# Designing a minibinder against the transposase RayT

The target is the REP element-mobilizing transposase RayT from Lentisphaerota, possibly a single domain of it: MSYTRLMYHIVFRTKRSIPALSVEHETSFYSYVWGIIKNKKSVLYRIGGMPDHVHILIDLHPSLSLSDFIREMKTATNGWLKDHHQEFPLFIGWGDGYAAFSYSLSEKDAIINYIINQKEHHKTVSFAEEYRQFIVANGCEVDERFFLND

The starting design is a 65-residue minibinder: DDDDDNYTFFAVIRYYDKYGNRWTVAVFSESKKEVIKAFEAEYAELNRSPDKKIISYKIGYFKNQ

The two are predicted to dock like this:
């Protein structure tokens, strides 16, 4: 018997940061994402965000590559959201790319609290600023040539 | 417990941050106990934050297909 705990915090945005994830219907979208994760034998801890982006905290099944999992999820949810155009009329697709970082189980509550209590941004708060902070806080450098330019 | 295996439970909390941005956090599980524990923890954390204002919440379930 093998034992795994492969926890990831995944973030990606709607194309051009359009606020397309309608508040009135987002719970049905989140439920669809949960169904995908469950069908891939993985565990969803939290899902949420704002109308222009999604935060997912997951324990990924060890047989799955992270990149394939995210690509397949973005593909499936893209199709689902477009099929539900009446509920999500502003959705035209996901933005290119994603950010994903791994964490230990002992960090789970801290990550959940971080998602809930995101650091204050002065004057205005945009996805671009939150995303930059997330990437930098996890030890990566932002290449401005390719940052959110789709 | 067998009924838990036939149902998915969820909790959703919506809140404003300090700038008036609307956020959602949700949890889904086949374990009612896990969902309630998560809801209570998230609600308490949001409620004690001076910069967050809870708008609404929902705890519910649906039968697995």
């Amino acid at each position: 018997m093998s034992y795994t705990r492969l926890m990831y915090h995944i973030v990606f945005r709607t194309k051009r940061s359009i606020p397309a994830l309608s508040v009135e219907h987002e719970t049905s979208f989140y439920s669809y994402v949960w169904g995908i994760i469950k069908n891939k034998k993985s565990v969803l801890y939290r899902i949420g965000g704002m109308p222009d982006h999604v935060h997912i905290l997951i324990d990924l099944h060890p047989s799955l590559s992270l990149s394939d999992f995210i690509r397949e999820m973005k593909t499936a949810t893209n199709g689902w959201l477009k099929d539900h155009h009446q509920e999500f009329p502003l959705f035209i697709g996901w933005g290119d790319g994603y950010a994903a970082f791994s964490y230990s189980l002992s960090e789970k509550d801290a990550i959940i609290n971080y998602i809930i209590n995101q650091k204050e941004h002065h004057k205005t708060v945009s996805f671009a600023e939150e995303y930059r902070q997330f990437i930098v806080a996890n030890g990566c450098e932002v290449d401005e040539r390719f940052f959110l330019n789709d | 417990d067998d009924d838990d295996d036939n149902y998915t439970f969820f909790a959703v909390i919506r809140y404003y941050d300090k700038y008036g941005n609307r956020w959602t956090v949700a949890v889904f599980s086949e374990s009612k106990k896990e969902v309630i524990k998560a809801f209570e923890a998230e609600y308490a954390e949001l409620n004690r934050s001076p910069d967050k204002k809870i708008i609404s919440y929902k705890i519910g379930y649906f039968k697995n297909q």

The site centers on a target strand running through Arg46, Ile47 and Gly49, which pairs with the binder's second strand. Target helices flank it, one carrying Glu26, Tyr30 and Trp34, another Ile116. Every structure and outcome here is computed, with no binding measurements behind it.

## 1. Trp23→Tyr and Ser29→Thr

On the binder's second strand, Trp23 lies against the target's Gly49, Met50, His53, Gln118 and Glu130, while Ser29 grazes target Trp34. In the model, do Trp23→Tyr and Ser29→Thr tighten or loosen the complex?

They loosen it greatly, leaving no reliable pose. Tyrosine may cover less surface than tryptophan, though the threonine could share the blame.

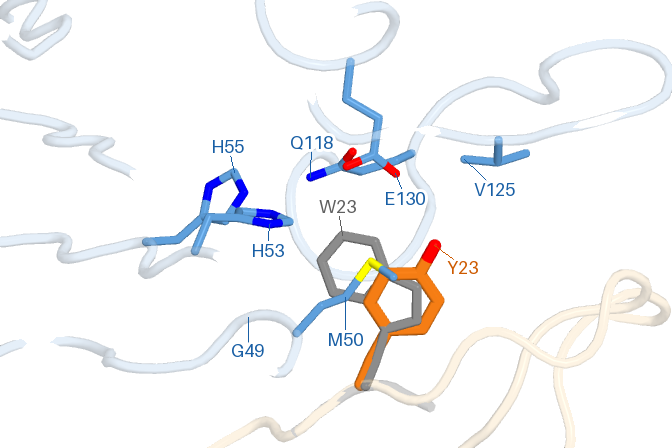
Trp23→Tyr on the earlier pose near target Met50, His53 and Gln118, with the old side chain gray, the new one orange and target residues blue. Dashes in these pictures mark polar contacts in a single prediction; the text counts only contacts that most of the models share.

## 2. Glu42→Leu

Glu42, on the binder's helix, forms a salt bridge with target Arg46 and rests against Ile116. Would Glu42→Leu be expected to raise or lower binding?

Neither, most likely, so the starting design stays. Leucine packs against Arg46 without the salt bridge, and binder Glu45 takes up contact with Ile116. Nonpolar packing may offset the lost charge pair.

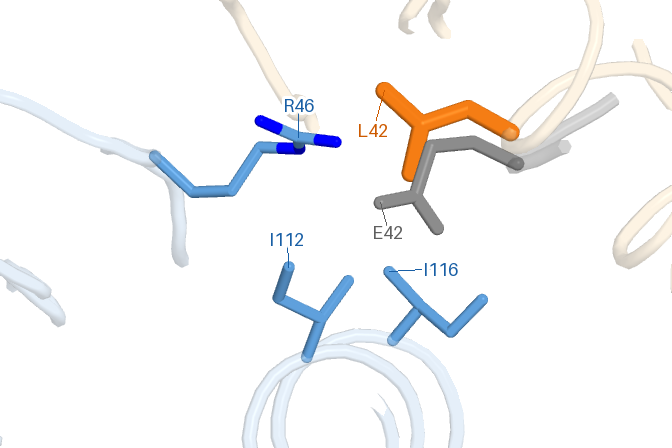
Glu42→Leu beside target Arg46, Ile112 and Ile116.

## 3. Val27→Ala

Val27, on the second strand, only brushes the target's Tyr45 and Arg46. What binding outcome should we expect from Val27→Ala?

Binding is predicted to be impaired, and the placement becomes uncertain. Such faint contacts do not explain this; valine may support the strand better than alanine.

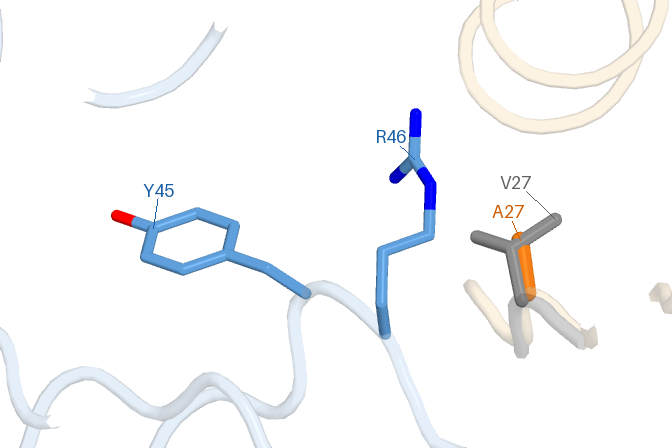
Val27→Ala on the earlier pose, near target Tyr45 and Arg46.

## 4. Phe28→Tyr and Phe62→Ile

Binder Phe28 nestles among the target's Tyr30, Ser31, Trp34 and Ile47. Phe62, on the third strand, skims target Ser31 and Trp34. Should we expect Phe28→Tyr with Phe62→Ile to improve the binder?

No, a steep decline is predicted, with no dependable pose. A hydroxyl may fit poorly in this largely nonpolar patch, but losing the ring at 62 could also matter.

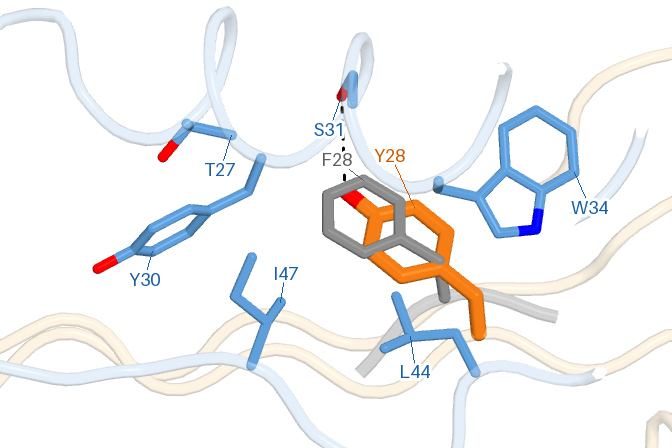
Phe28→Tyr among target Tyr30, Ser31, Trp34 and Ile47.

## 5. Ala26→Arg

Binder Ala26 makes a backbone hydrogen bond with target Ile47, part of the strand pairing. How does Ala26→Arg change predicted affinity?

It probably lowers it sharply, and the model cannot settle on a complex. A long, charged side chain likely lacks room where the strands meet.

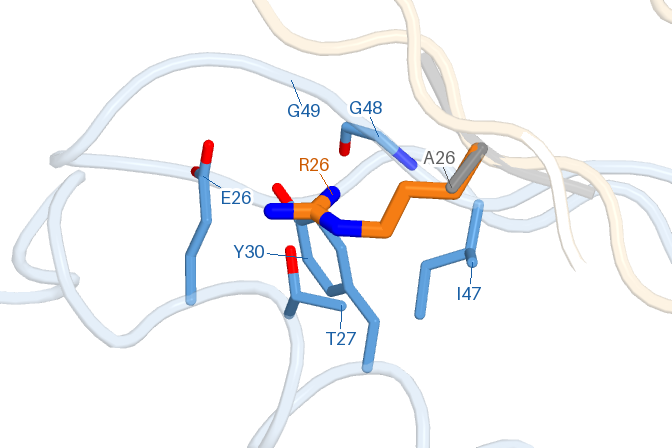
Ala26→Arg on the earlier pose, near target Tyr30, Ile47 and Gly48.

## 6. Tyr15→His and Ala26→Arg

Tyr15, on the binder's first strand, hydrogen-bonds to the backbone of target Ile116, and Ala26 pairs with target Ile47. What happens to binding with both Tyr15→His and Ala26→Arg?

Predicted binding deteriorates badly, again without a trustworthy pose. The arginine does this alone, so we learn little about histidine except that it offers no rescue.

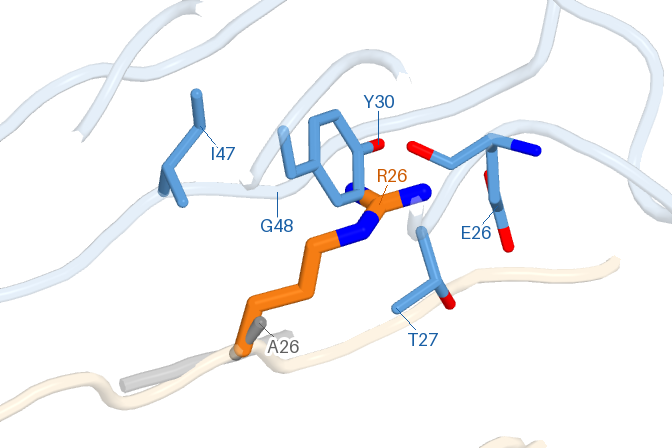
Ala26→Arg in the double variant, laid onto the earlier pose near target Tyr30 and Ile47.

## 7. Val25→Glu

Val25, on the second strand, lightly touches the target's Arg46, Ile47 and Gly48. Does Val25→Glu tighten or loosen the modelled complex?

It loosens it severely, and no clear pose emerges. Although target Arg46 is close, partly burying a carboxylate probably costs more than a charge pair could repay.

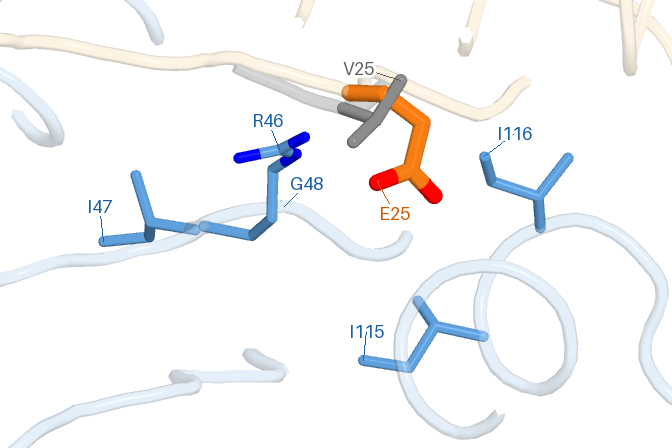
Val25→Glu on the earlier pose, near target Arg46, Gly48 and Ile116.

## 8. Thr24→Gln and Ala26→Val

Binder Thr24 hydrogen-bonds to target Glu26, packs against Tyr30 and pairs its backbone with Gly49. Binder Ala26 pairs with target Ile47. Would Thr24→Gln with Ala26→Val be expected to raise or lower binding?

Lower it, most likely by a lot, with the placement left in doubt. Both side chains grow, and either could crowd the paired strands.

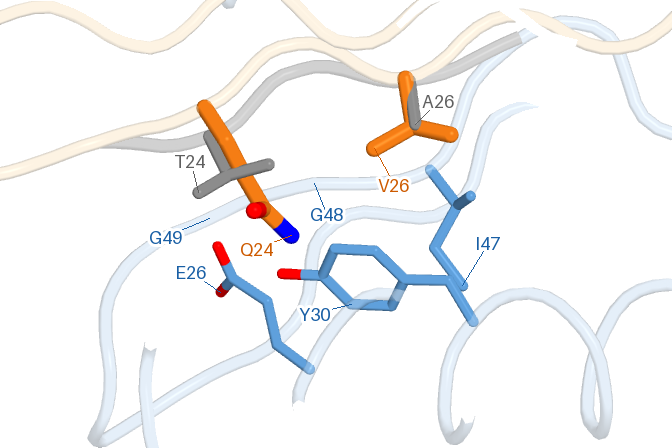
Thr24→Gln and Ala26→Val on the earlier pose, near target Glu26, Tyr30, Ile47 and Gly49.

## 9. Leu46→Tyr and Lys52→His

Leu46, on the binder's helix, leans on target Ile116. Lys52, in a loop, grazes the target's Ile116, Asn117 and Gln118. What outcome should we expect from Leu46→Tyr with Lys52→His?

Predicted binding is heavily impaired, and the pose is unreliable. Tyrosine may be too bulky beside Ile116, although the histidine's part cannot be separated out.

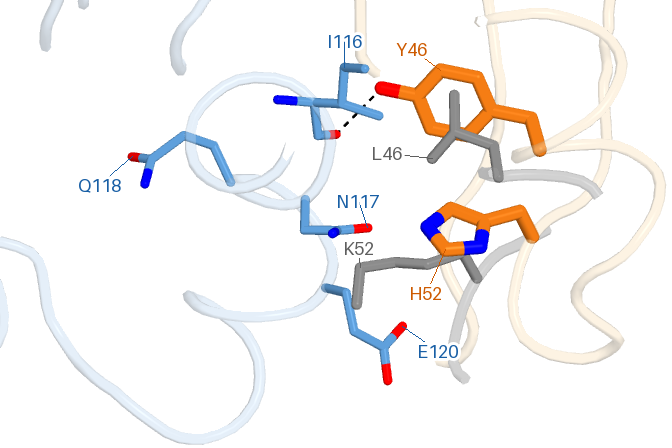
Leu46→Tyr and Lys52→His near target Ile116, Asn117 and Gln118.

## 10. Arg14→Gln

Arg14, on the binder's first strand, forms a salt bridge with target Glu26 and a hydrogen bond with Thr27. Should we expect Arg14→Gln to improve the binder?

No, expect a large decline, with no convincing complex. Glutamine is shorter and neutral, which suggests that arginine's charge and reach help anchor this side.

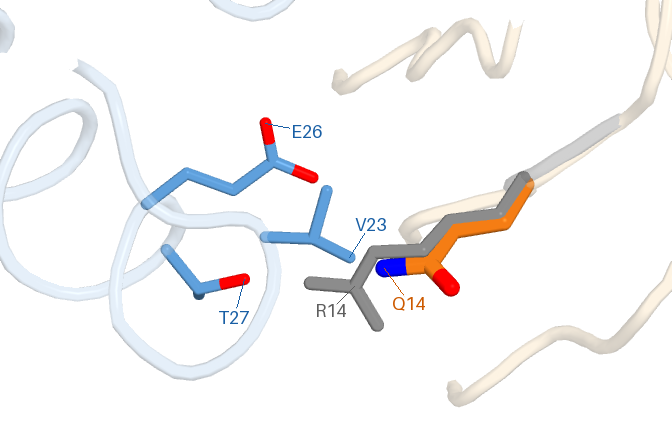
Arg14→Gln on the earlier pose, near target Val23, Glu26 and Thr27.

## 11. Glu42→Asp and Phe62→Tyr

Binder Glu42 pairs with target Arg46 and contacts Ile116, while binder Phe62 hardly reaches target Ser31 and Trp34. How do Glu42→Asp and Phe62→Tyr change predicted affinity?

They probably raise it greatly, and this variant becomes the best design so far. Asp42 keeps the salt bridge and the Ile116 contact, and Tyr62 adds a hydrogen bond to Ser31. Binder Val25, Phe28 and Glu30 also gain packing against target Ile116, Leu44 and Lys38, respectively. The whole interface may sit more snugly, but neither mutation can be credited alone.

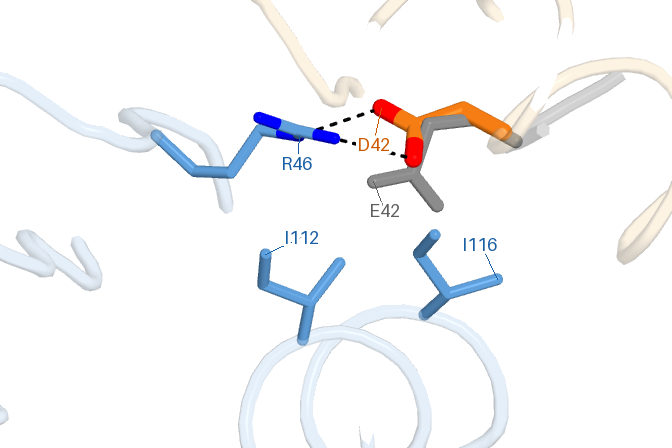
Glu42→Asp beside target Arg46, Ile112 and Ile116.

## 12. Thr24→Asp and Ala38→Leu

Binder Thr24 contacts the target's Glu26, Tyr30 and Gly49, while Ala38, on the binder's helix, just reaches target Arg46. What happens to binding with Thr24→Asp and Ala38→Leu?

Predicted binding falls far below the best design so far, with no secure pose. Aspartate would put a negative charge beside target Glu26, a plausible cause, though leucine's bulk may contribute.

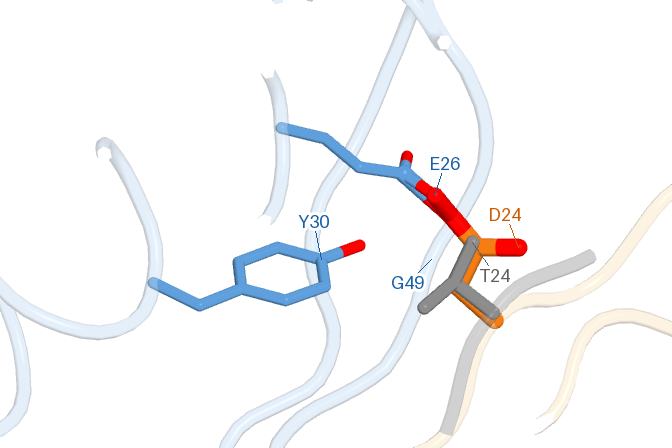
Thr24→Asp near target Glu26, Tyr30 and Gly49.

## 13. Tyr19→Arg and Phe28→Ile

Tyr19, in a binder loop, lies against the target's Lys123 and Thr124. Binder Phe28 now touches target Tyr30, Ser31, Trp34, Leu44 and Ile47. Do Tyr19→Arg and Phe28→Ile tighten or loosen the modelled complex?

They loosen it. Arg19 retains only Lys123, a like charge. Ile28 keeps Tyr30 and Trp34, adding a backbone hydrogen bond to the latter, but loses the rest. Binder Glu30 gains contact with Trp34, while binder Thr8 loses its hydrogen bond to it. Thinner packing at either mutated position could explain the decline.

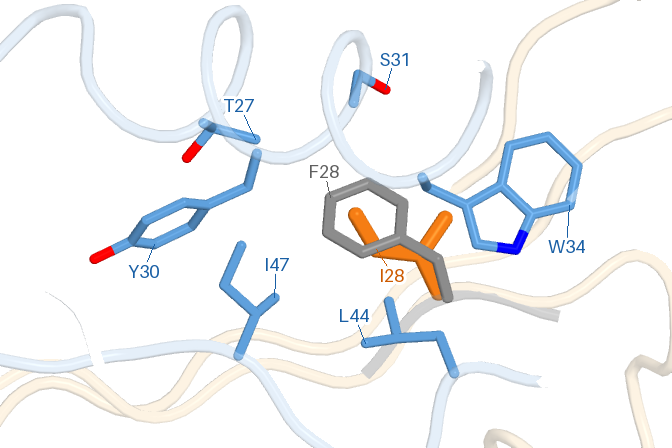
Phe28→Ile among target Tyr30, Trp34, Leu44 and Ile47.

## 14. Glu45→Ile

Glu45, on the binder's helix, packs against target Asn113 and hydrogen-bonds to Asn117. Would Glu45→Ile be expected to raise or lower binding?

Raise it, most likely, and the mutation is carried forward. Ile45 gives up the hydrogen bond but touches both Asn113 and Ile116, and binder Asp42 gains packing against target Arg46. Covering nonpolar Ile116 seems to be worth more than the polar contact.

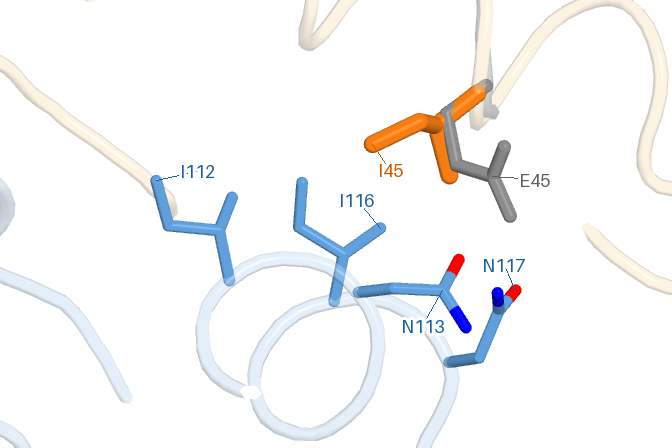
Glu45→Ile near target Asn113, Ile116 and Asn117.

## 15. Val25→Ile and Lys58→Glu

Binder Val25 now rests on target Ile116, whereas Lys58, on the third strand, has no lasting target contact. What outcome should we expect from Val25→Ile with Lys58→Glu?

Predicted binding improves, making this the best design so far. Ile25 reaches target Arg46 as well as Ile116, while binder Ile45 loses touch with target Asn113. Glu58 makes no steady contact either. Isoleucine's extra carbon plausibly fills space without the charge that glutamate brought to position 25, but an indirect effect from position 58 remains possible.

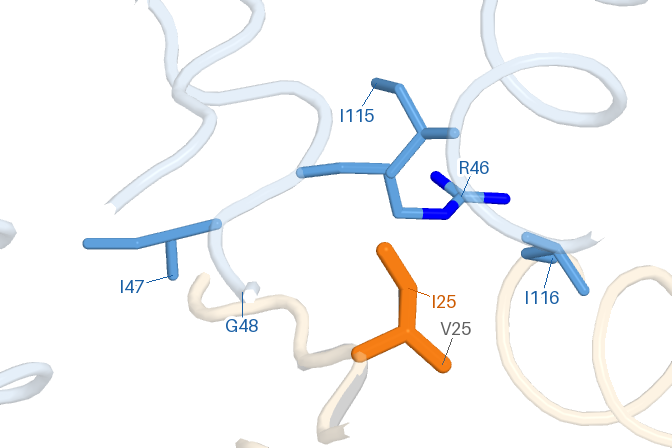
Val25→Ile near target Arg46, Gly48 and Ile116.

## 16. Phe28→Val and Asp42→Phe

Binder Phe28 fills the patch around target Tyr30 and Trp34, and binder Asp42 contacts target Ile116 and forms the salt bridge with Arg46. Should we expect Phe28→Val with Asp42→Phe to improve the binder?

No, a large decline is predicted, and the pose becomes doubtful. Valine may underfill the patch, and phenylalanine may crowd Arg46. Charge loss alone is a less persuasive explanation, since leucine was tolerated at 42.

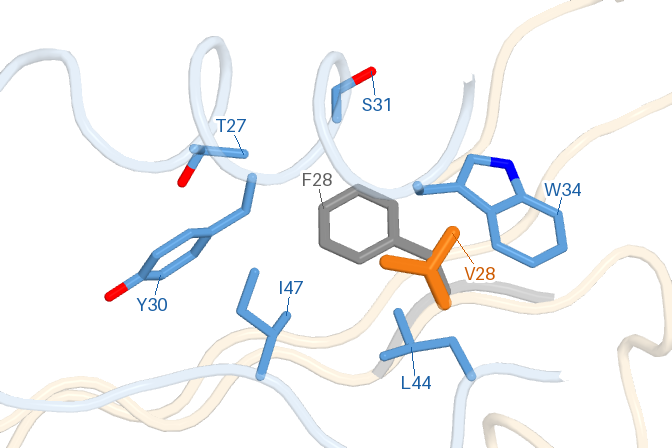
Phe28→Val on the earlier pose, among target Tyr30, Trp34, Leu44 and Ile47.

## What RayT wants from a binder

The best design overall is variant 15, carrying Val25→Ile, Glu42→Asp, Glu45→Ile, Lys58→Glu and Phe62→Tyr. It is predicted to bind far better than the start, with a confidently modelled interface.

Its sequence is: DDDDDNYTFFAVIRYYDKYGNRWTIAVFSESKKEVIKAFEADYAILNRSPDKKIISYEIGYYKNQ

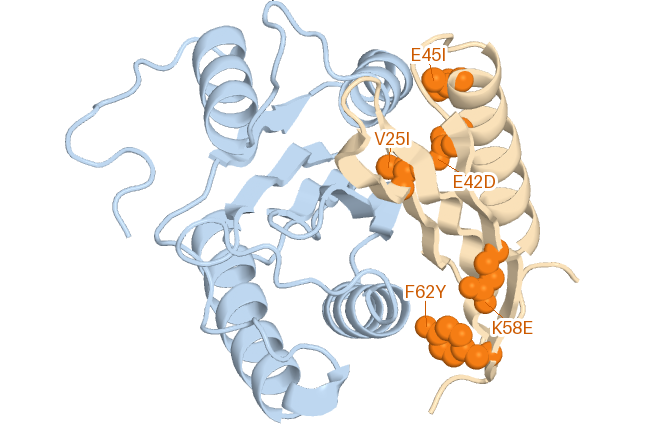
The final complex, with the target pale blue, the binder pale orange and side chains that differ from the start as orange spheres.

The predictions favor a binder strand paired with target Ile47 and Gly49, keeping compact Thr24 and Ala26 along the seam and Val27 beside them. On either end, binder Trp23 covers target Met50 and His53, and Phe28 fills the patch by target Tyr30 and Trp34. Every variant replacing either ring fares worse, though always with a second mutation present.

Around target Ile116, the models prefer aliphatic side chains: the binder's Ile25, Ile45 and Leu46. They also favor binder Arg14 opposite target Glu26. Binder Asp42 facing target Arg46 and Tyr62 facing target Ser31 help as a pair, although the salt bridge at 42 appears replaceable.

The predictions argue against a charge at binder position 25, a long side chain at 26, and glutamine or alanine in place of Arg14 or Val27, respectively. More tentatively, avoid an acid at 24 and bulky rings at 42 or 46.